Mutating a nanobody against a bacterial LpdD-like protein

The target is a bacterial LpdD-like chaperone-like domain-containing protein.

Target sequence: MQSIETIVSDSKRGYTLQGTVITLDNDDVVVVLGGGRDHIGAIGLAVPRPSLLDQNSISATTSVLTMPGHKDDEPAKYVSEKLAAATERNIAVITGIHYDNLAFTDLEILQKLWISLTEKIIVFINQK

Starting nanobody, numbered sequentially rather than by an antibody scheme: EVQLVESGGGLVQAGGSLRLSCVASGISLEDTLNAWYRQPPGNERDWVATILEDEPVYADSVKGRFTVSRDNAKNTLYLQMNSLEPEDTATYYCWDFEENIWGQGTLVTVSS

Here is the predicted structure of the unmutated complex.
């Protein structure tokens, strides 16, 4: 079992997301995704599969468990699905992102951050 | 409509070089993660190289021999392959993260 932390930050508002990436001996990957006040908001489990629409493409089948009162399901689903499809590994993502007084326009900033975090994690996984 | 098209594959002797091209249409490769993968005959698809924000990363088996690059003006991803070995024989695919699309592949055969 090995772990690494990767961090992305927004220069304009100073938002930060961090991902702790844990690689298991069987090549499964667990990601703990946090930002602001870390917590457990949602869990995504994604399993890669060949795309039904494009034989050269890989997609993923994802299950999401959501804690009541939290909206972390979108990043949990996105990150787990994208990682599974891109790396062909089983992926579990635990997300807990919370910033007080988050403006509606800042939701797009957080979205861009977890997309960027996903890209960095793919690079890390591919190097193994 | 959205499409990646690889080219530049062929037959080459060990120690030789090839440059692969991947031309994108319907999407922009700028500021996104792109990669090269390869599938040896009868084997699973293997990662070769990735480029993110013009920073390349390579699989250990190709490090020092292959160079990935991107020309944003031509919307094209390249793989320069030098010092080719028979184990480099494979169909090479380019991949785009944002749209999760693959090209059709280009075959590289390295003879000893």

All structures and outcomes here are computed predictions, with nothing measured in a laboratory.

Variant 1. The mutation is Phe97 to Trp, in the binder's CDR3 loop. The starting design, for now the running best, has no reliable placement on the target, so Phe97 has no assignable contacts. The change is predicted to impair binding. The binder's position remains uncertain with the larger ring, and no contact explains the loss.

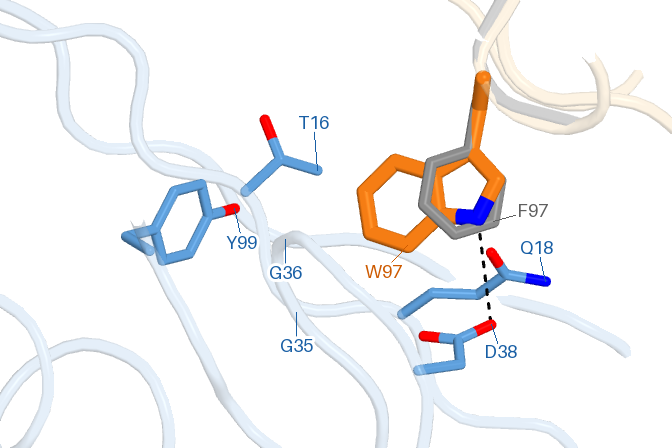
Phe97 to Trp with the binders superimposed, near target Gln18, Asp38 and Tyr99; the old side chain is gray, the new one orange and target residues blue. The close-ups each come from a single predicted structure, whose polar contacts are dashed; some don't hold up in repeat predictions, and the text doesn't count them.

Variant 2. Trp95 to Leu replaces a broad aromatic side chain in CDR3, whose partners are undefined, with a smaller aliphatic one. This is computed to be unfavorable. Leucine offers less hydrophobic surface, but without a settled complex there is no telling whether that is the cause.

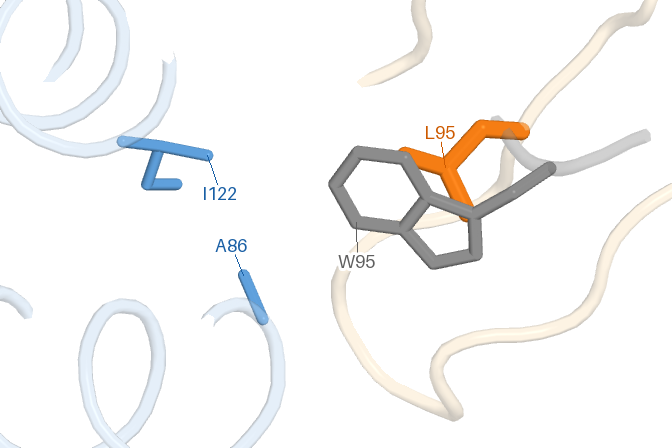
Trp95 to Leu, with target Ala86 and Ile122.

Variant 3. Phe97 to Leu removes the ring from another CDR3 residue with no established contacts. The modelled interaction gets weaker, and the placement stays unresolved. Both a larger and a smaller hydrophobic residue now trail phenylalanine, which suggests that its shape matters.

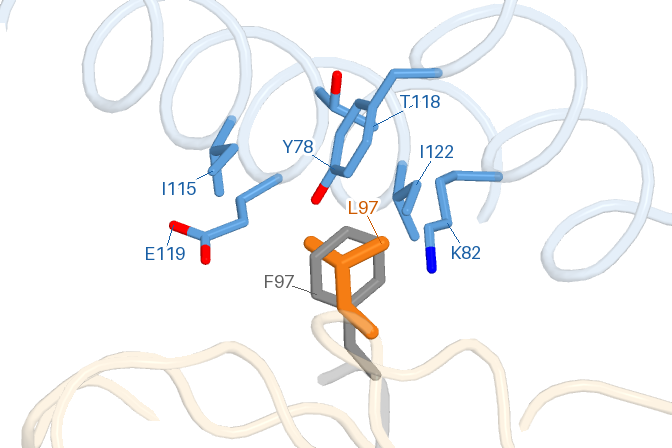
Phe97 to Leu, with target Lys82, Ile115, Thr118, Glu119 and Ile122.

Variant 4. In CDR1, Leu33 to Lys puts a positive charge in place of a hydrophobic side chain whose neighbors on the target are unknown. The mutation is expected to hurt. Lysine is costly to bury, although no trustworthy interface emerges to show whether it is buried here.

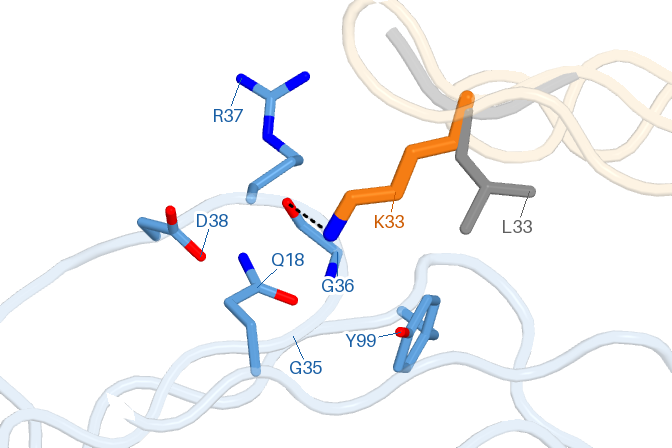
Leu33 to Lys with the binders superimposed, near target Gln18, Arg37 and Asp38.

Variant 5. Val57 to Ile slightly enlarges a CDR2 residue that has no defined partner. The change is predicted to be damaging. The binder still finds no convincing site, so the result has no structural explanation.

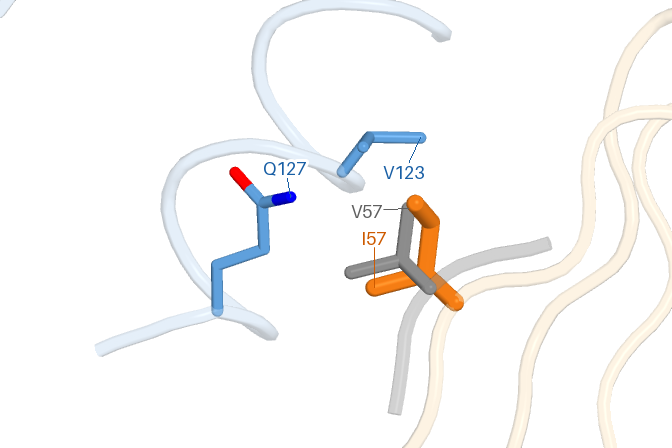
Val57 to Ile, with target Val123 and Gln127.

Variant 6. Trp95 to Tyr keeps this CDR3 position aromatic but makes it smaller and more polar. As before, the tryptophan's contacts cannot be assigned. The modelled interaction weakens, and the complex remains uncertain. An aromatic ring alone apparently does not substitute for tryptophan.

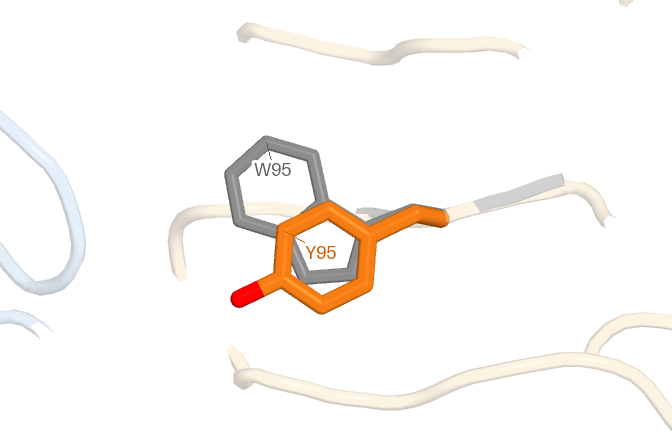
Trp95 to Tyr with the binders superimposed and no target residue close enough to draw.

Variant 7. Asn100 to Asp gives a CDR3 residue with no known contacts a negative charge while preserving its shape. This is computed to be unfavorable. The charge is the natural suspect, but the placement is too doubtful to reveal what it might conflict with.

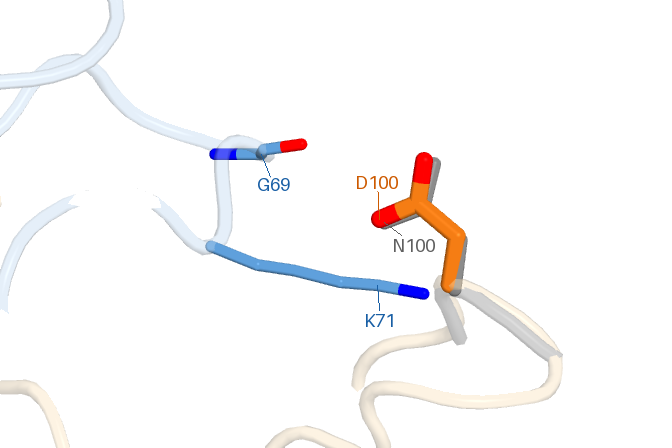
Asn100 to Asp with the binders superimposed, near target Gly69 and Lys71.

Variant 8. Thr32 to Ser removes a methyl group and keeps the hydroxyl at a CDR1 position whose partners are undetermined. The mutation is predicted to be tolerated, with essentially no change. It does not settle the binder's position, and the starting design remains the running best.

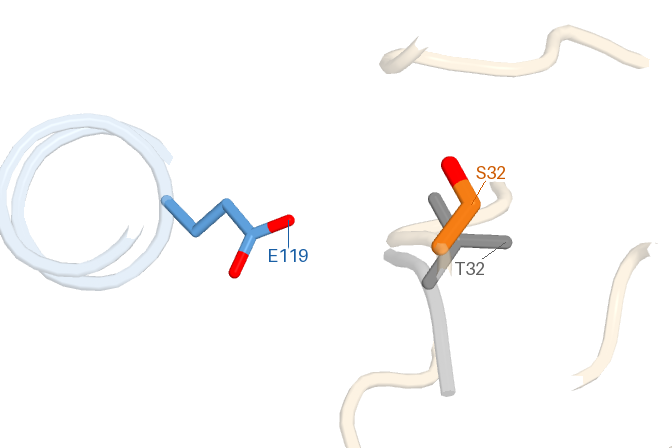
Thr32 to Ser, with target Glu119.

Variant 9. Asn100 to Ile exchanges the polar CDR3 amide, still without defined contacts, for a branched hydrophobic side chain. This is predicted to improve binding greatly. The binder now has a credible placement, with Ile100 resting against Lys82, Ala85 and Ala86 on a target helix. Small alanines and the hydrocarbon stem of a lysine make a nonpolar patch, which probably suits isoleucine much better than asparagine or aspartate. This variant becomes the running best.

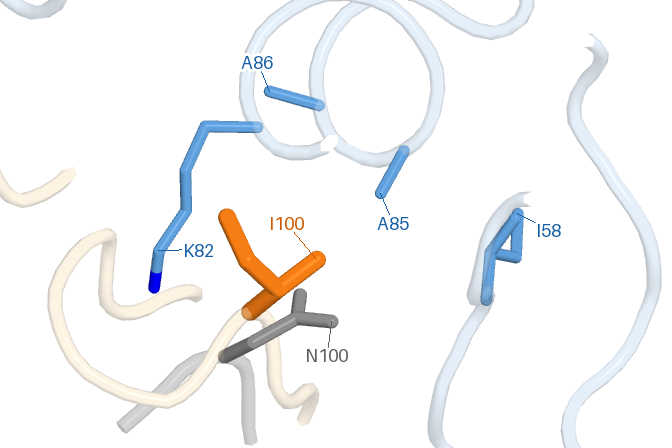
Asn100 to Ile, with target Ile58, Lys82, Ala85 and Ala86.

Variant 10. Trp95 to Tyr is now made with Ile100 in place. In the running best, Trp95 lies against target Ala86 and Ile122, bridging two helices. The modelled interaction gets much weaker, and the binder loses its well-defined position. The broad indole likely spans this nonpolar surface in a way that neither tyrosine nor leucine can.

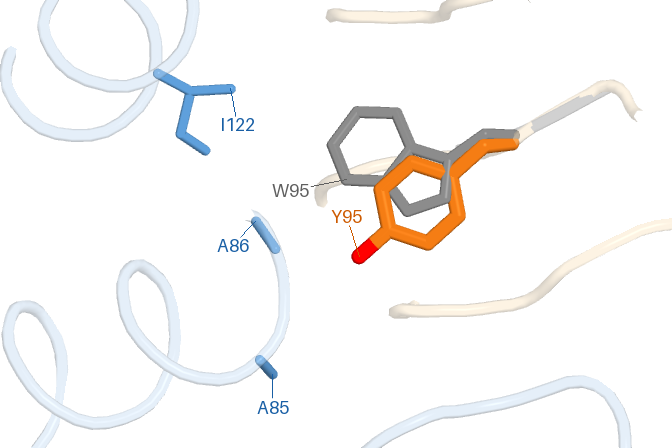
Trp95 to Tyr, overlaid on the earlier pose, with target Ala85, Ala86 and Ile122.

Variant 11. Ile100 to Leu moves the branch point of the side chain that touches target Lys82, Ala85 and Ala86. The change is expected to hurt. Leu100 still meets Lys82 and Ala85 but no longer reaches Ala86. Since the two residues are isomers, the patch seems to select for shape as well as hydrophobicity.

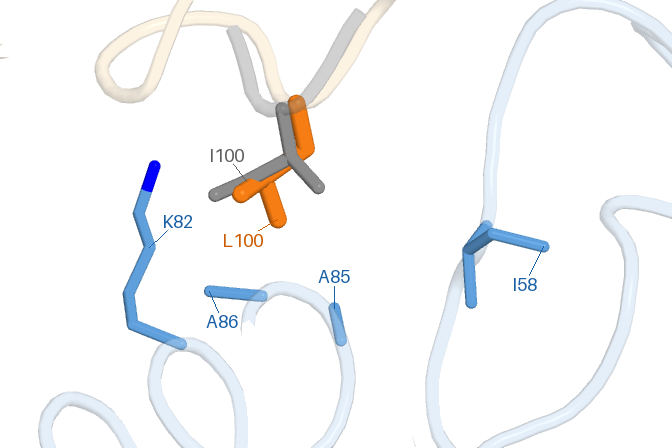
Ile100 to Leu, with target Ile58, Lys82, Ala85 and Ala86.

Variant 12. Ile100 to Tyr places an aromatic ring where isoleucine covers the same target lysine and alanines. This is computed to be strongly unfavorable, and the complex can no longer be modelled with confidence. Tyrosine may be too long and rigid to sit so close to the helix. Ile100 stays.

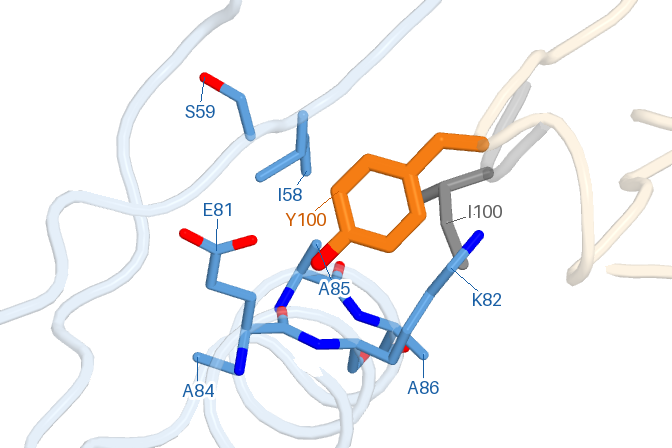
Ile100 to Tyr, overlaid on the earlier pose, with target Ile58, Glu81, Lys82, Ala85 and Ala86.

Variant 13. Leu52 to Tyr alters a CDR2 residue that leans against target Glu119. The mutation is predicted to be severely damaging. No dependable placement survives, so the tyrosine's contacts are unknown. One plausible reading is that the ring needs more room than is available beside this helix.

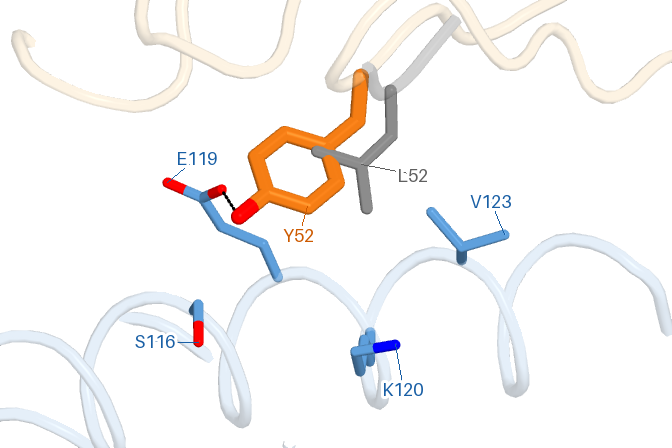
Leu52 to Tyr, with target Ser116, Glu119, Lys120 and Val123.

Variant 14. Phe97 to Tyr adds a hydroxyl to a CDR3 ring nestled among target Lys82, Ile115, Thr118, Glu119 and Ile122. Phe97 also has a backbone hydrogen bond with Lys82. The addition is predicted to impair binding greatly, leaving the binder's position uncertain. A hydroxyl in this largely nonpolar space could crowd it or be buried without a partner. Together with the tryptophan and leucine results, this suggests a site closely fitted to phenylalanine.

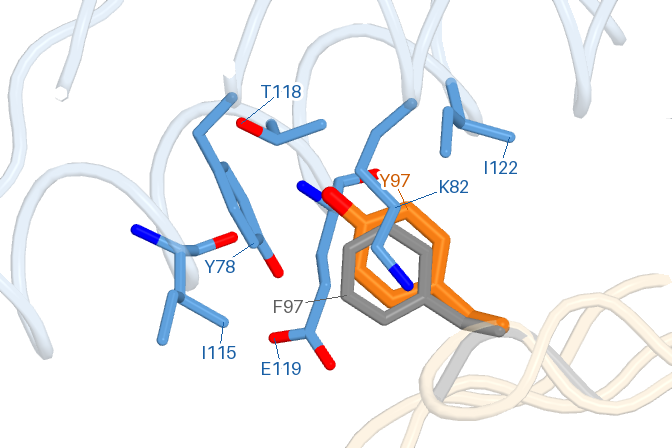
Phe97 to Tyr, overlaid on the earlier pose, with target Tyr78, Lys82, Ile115, Thr118 and Ile122.

Variant 15. Thr50 to Asn changes a CDR2 residue that hydrogen-bonds to target Asn126. The modelled interaction gets stronger. Asn50 keeps a hydrogen bond to Asn126 and also touches target Val123, so its slightly longer side chain may add packing while still satisfying the polar partner. Asn50 joins Ile100 in the running best.

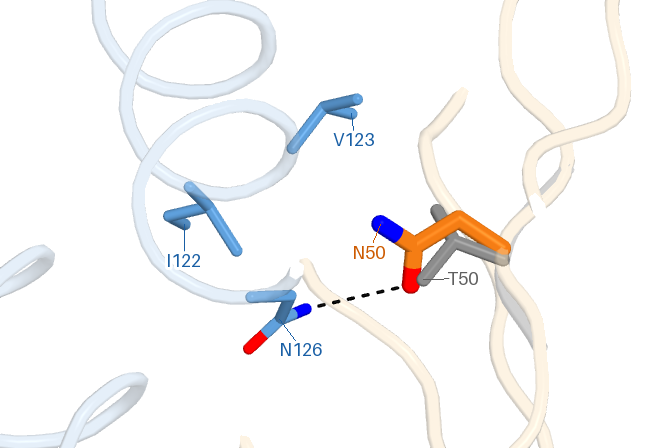
Thr50 to Asn, with target Ile122, Val123 and Asn126.

Variant 16. Val57 to Leu lengthens a CDR2 side chain that contacts target Val123 and Gln127. The effect is computed to be about neutral. Leu57 keeps Gln127 but loses Val123, and the hydrogen bond between binder Asn50 and target Asn126 disappears. The contacts do not explain why these losses cost so little, which is a reason not to treat every modelled bond as essential. Val57 is retained.

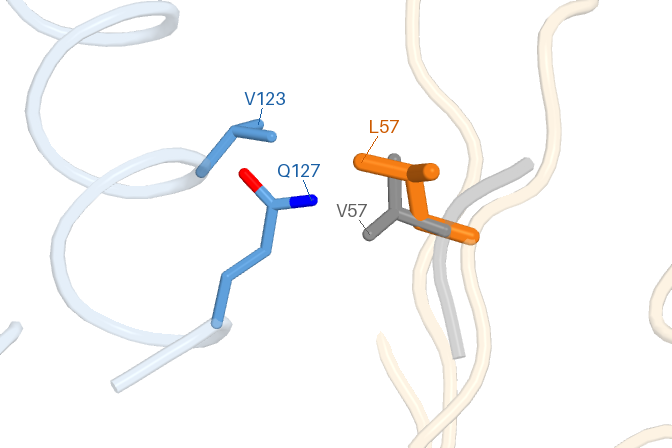
Val57 to Leu, with target Val123 and Gln127.

Variant 17. Leu33 to Arg introduces a long, positively charged side chain into CDR1. Leu33 sits against target Glu119, Ile122 and Val123 and has a backbone hydrogen bond with Glu119. The mutation is expected to hurt badly, and the binder no longer docks in a reliable way. Despite the nearby glutamate, the side chain's role is probably to cover Ile122 and Val123, which would also fit the earlier result with lysine.

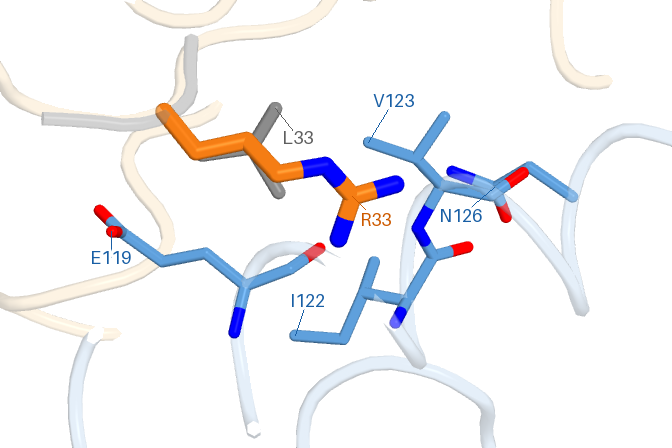
Leu33 to Arg, overlaid on the earlier pose, with target Glu119, Ile122, Val123 and Asn126.

Variant 18. Trp95 to Asn substitutes a small amide for the indole lying across target Ala86 and Ile122. The modelled interaction becomes far weaker, with no clear placement left to inspect. Leucine, tyrosine and asparagine have all fallen short, consistent with a need for a large, flat hydrophobic surface here.

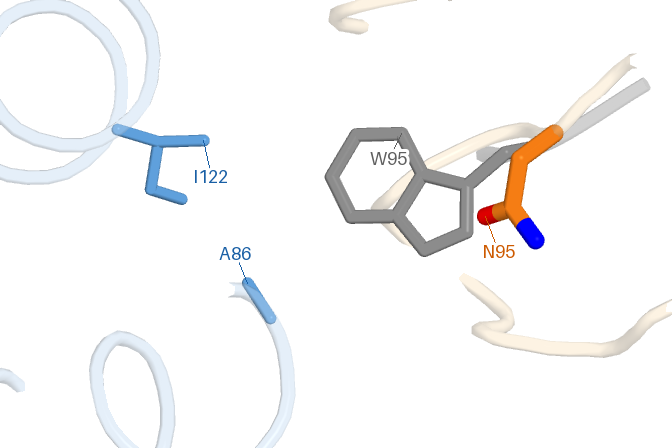
Trp95 to Asn, with target Ala86 and Ile122.

Variant 19. Ile101 to Ser puts a small polar residue at a CDR3 position that only grazes target Asp54, Asn56 and Ser57. The change is predicted to be advantageous. Ser101 settles against Ser57, and the neighboring binder residue, Ile100, gains a backbone-to-backbone hydrogen bond with Ile58 in a target strand. Removing hydrophobic bulk beside this polar loop may let the main chains approach each other. Ser101 is carried forward.

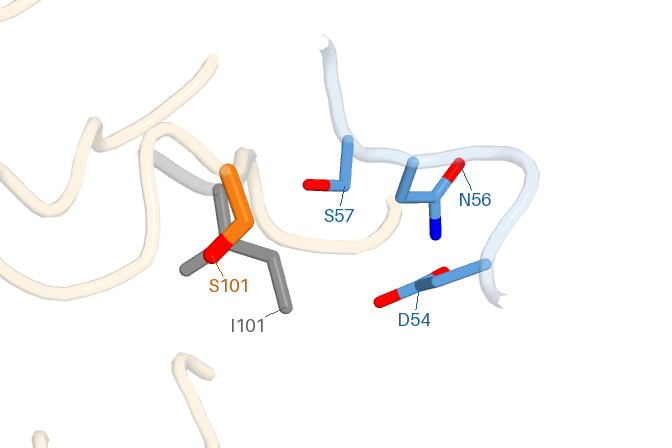
Ile101 to Ser, with target Asp54, Asn56 and Ser57.

The best design overall combines Thr50 to Asn, Asn100 to Ile and Ile101 to Ser. It is predicted to bind far better than the starting design, and its interface is modelled with confidence.

Final sequence: EVQLVESGGGLVQAGGSLRLSCVASGISLEDTLNAWYRQPPGNERDWVANILEDEPVYADSVKGRFTVSRDNAKNTLYLQMNSLEPEDTATYYCWDFEEISWGQGTLVTVSS

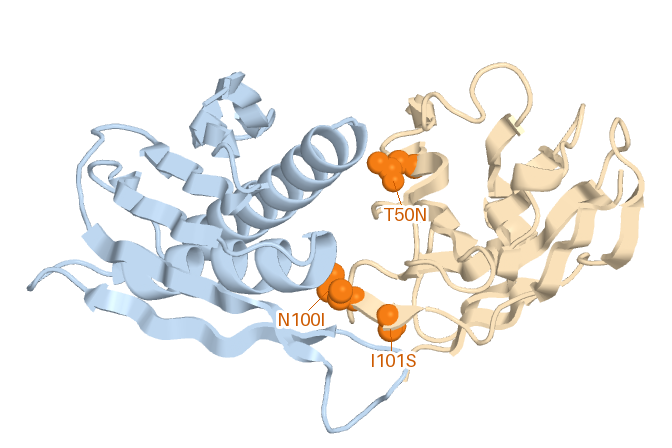
The final complex, with the target pale blue, the binder pale orange and the side chains that differ from the start as orange spheres.

The predictions favor a binder that covers two target helices, around Lys82 to Ala86 and Ile115 to Gln127, with closely fitting hydrophobic side chains. On the binder, that means isoleucine at 100 for the alanine patch, tryptophan at 95 to bridge the helices, phenylalanine at 97 between them, and leucines at 33 and 52 near target Glu119 and Val123. Binder Trp47 and Val57 extend the contact toward target Gln127, and position 57 also tolerates leucine.

Around this core, the predictions favor modest polar side chains: asparagine at 50 facing target Asn126, and serine at 101 beside the polar loop. Binder Thr32 hydrogen-bonds to target Glu119, while binder Glu99, Ile100 and Trp102 engage target Asn56 to Ile58 through backbone hydrogen bonds. The changes to avoid, as computed, are positive charge at 33, smaller residues at 95, and tyrosine at 52, 97 or 100. Even an added hydroxyl or a shifted branch in the hydrophobic core is expected to weaken binding.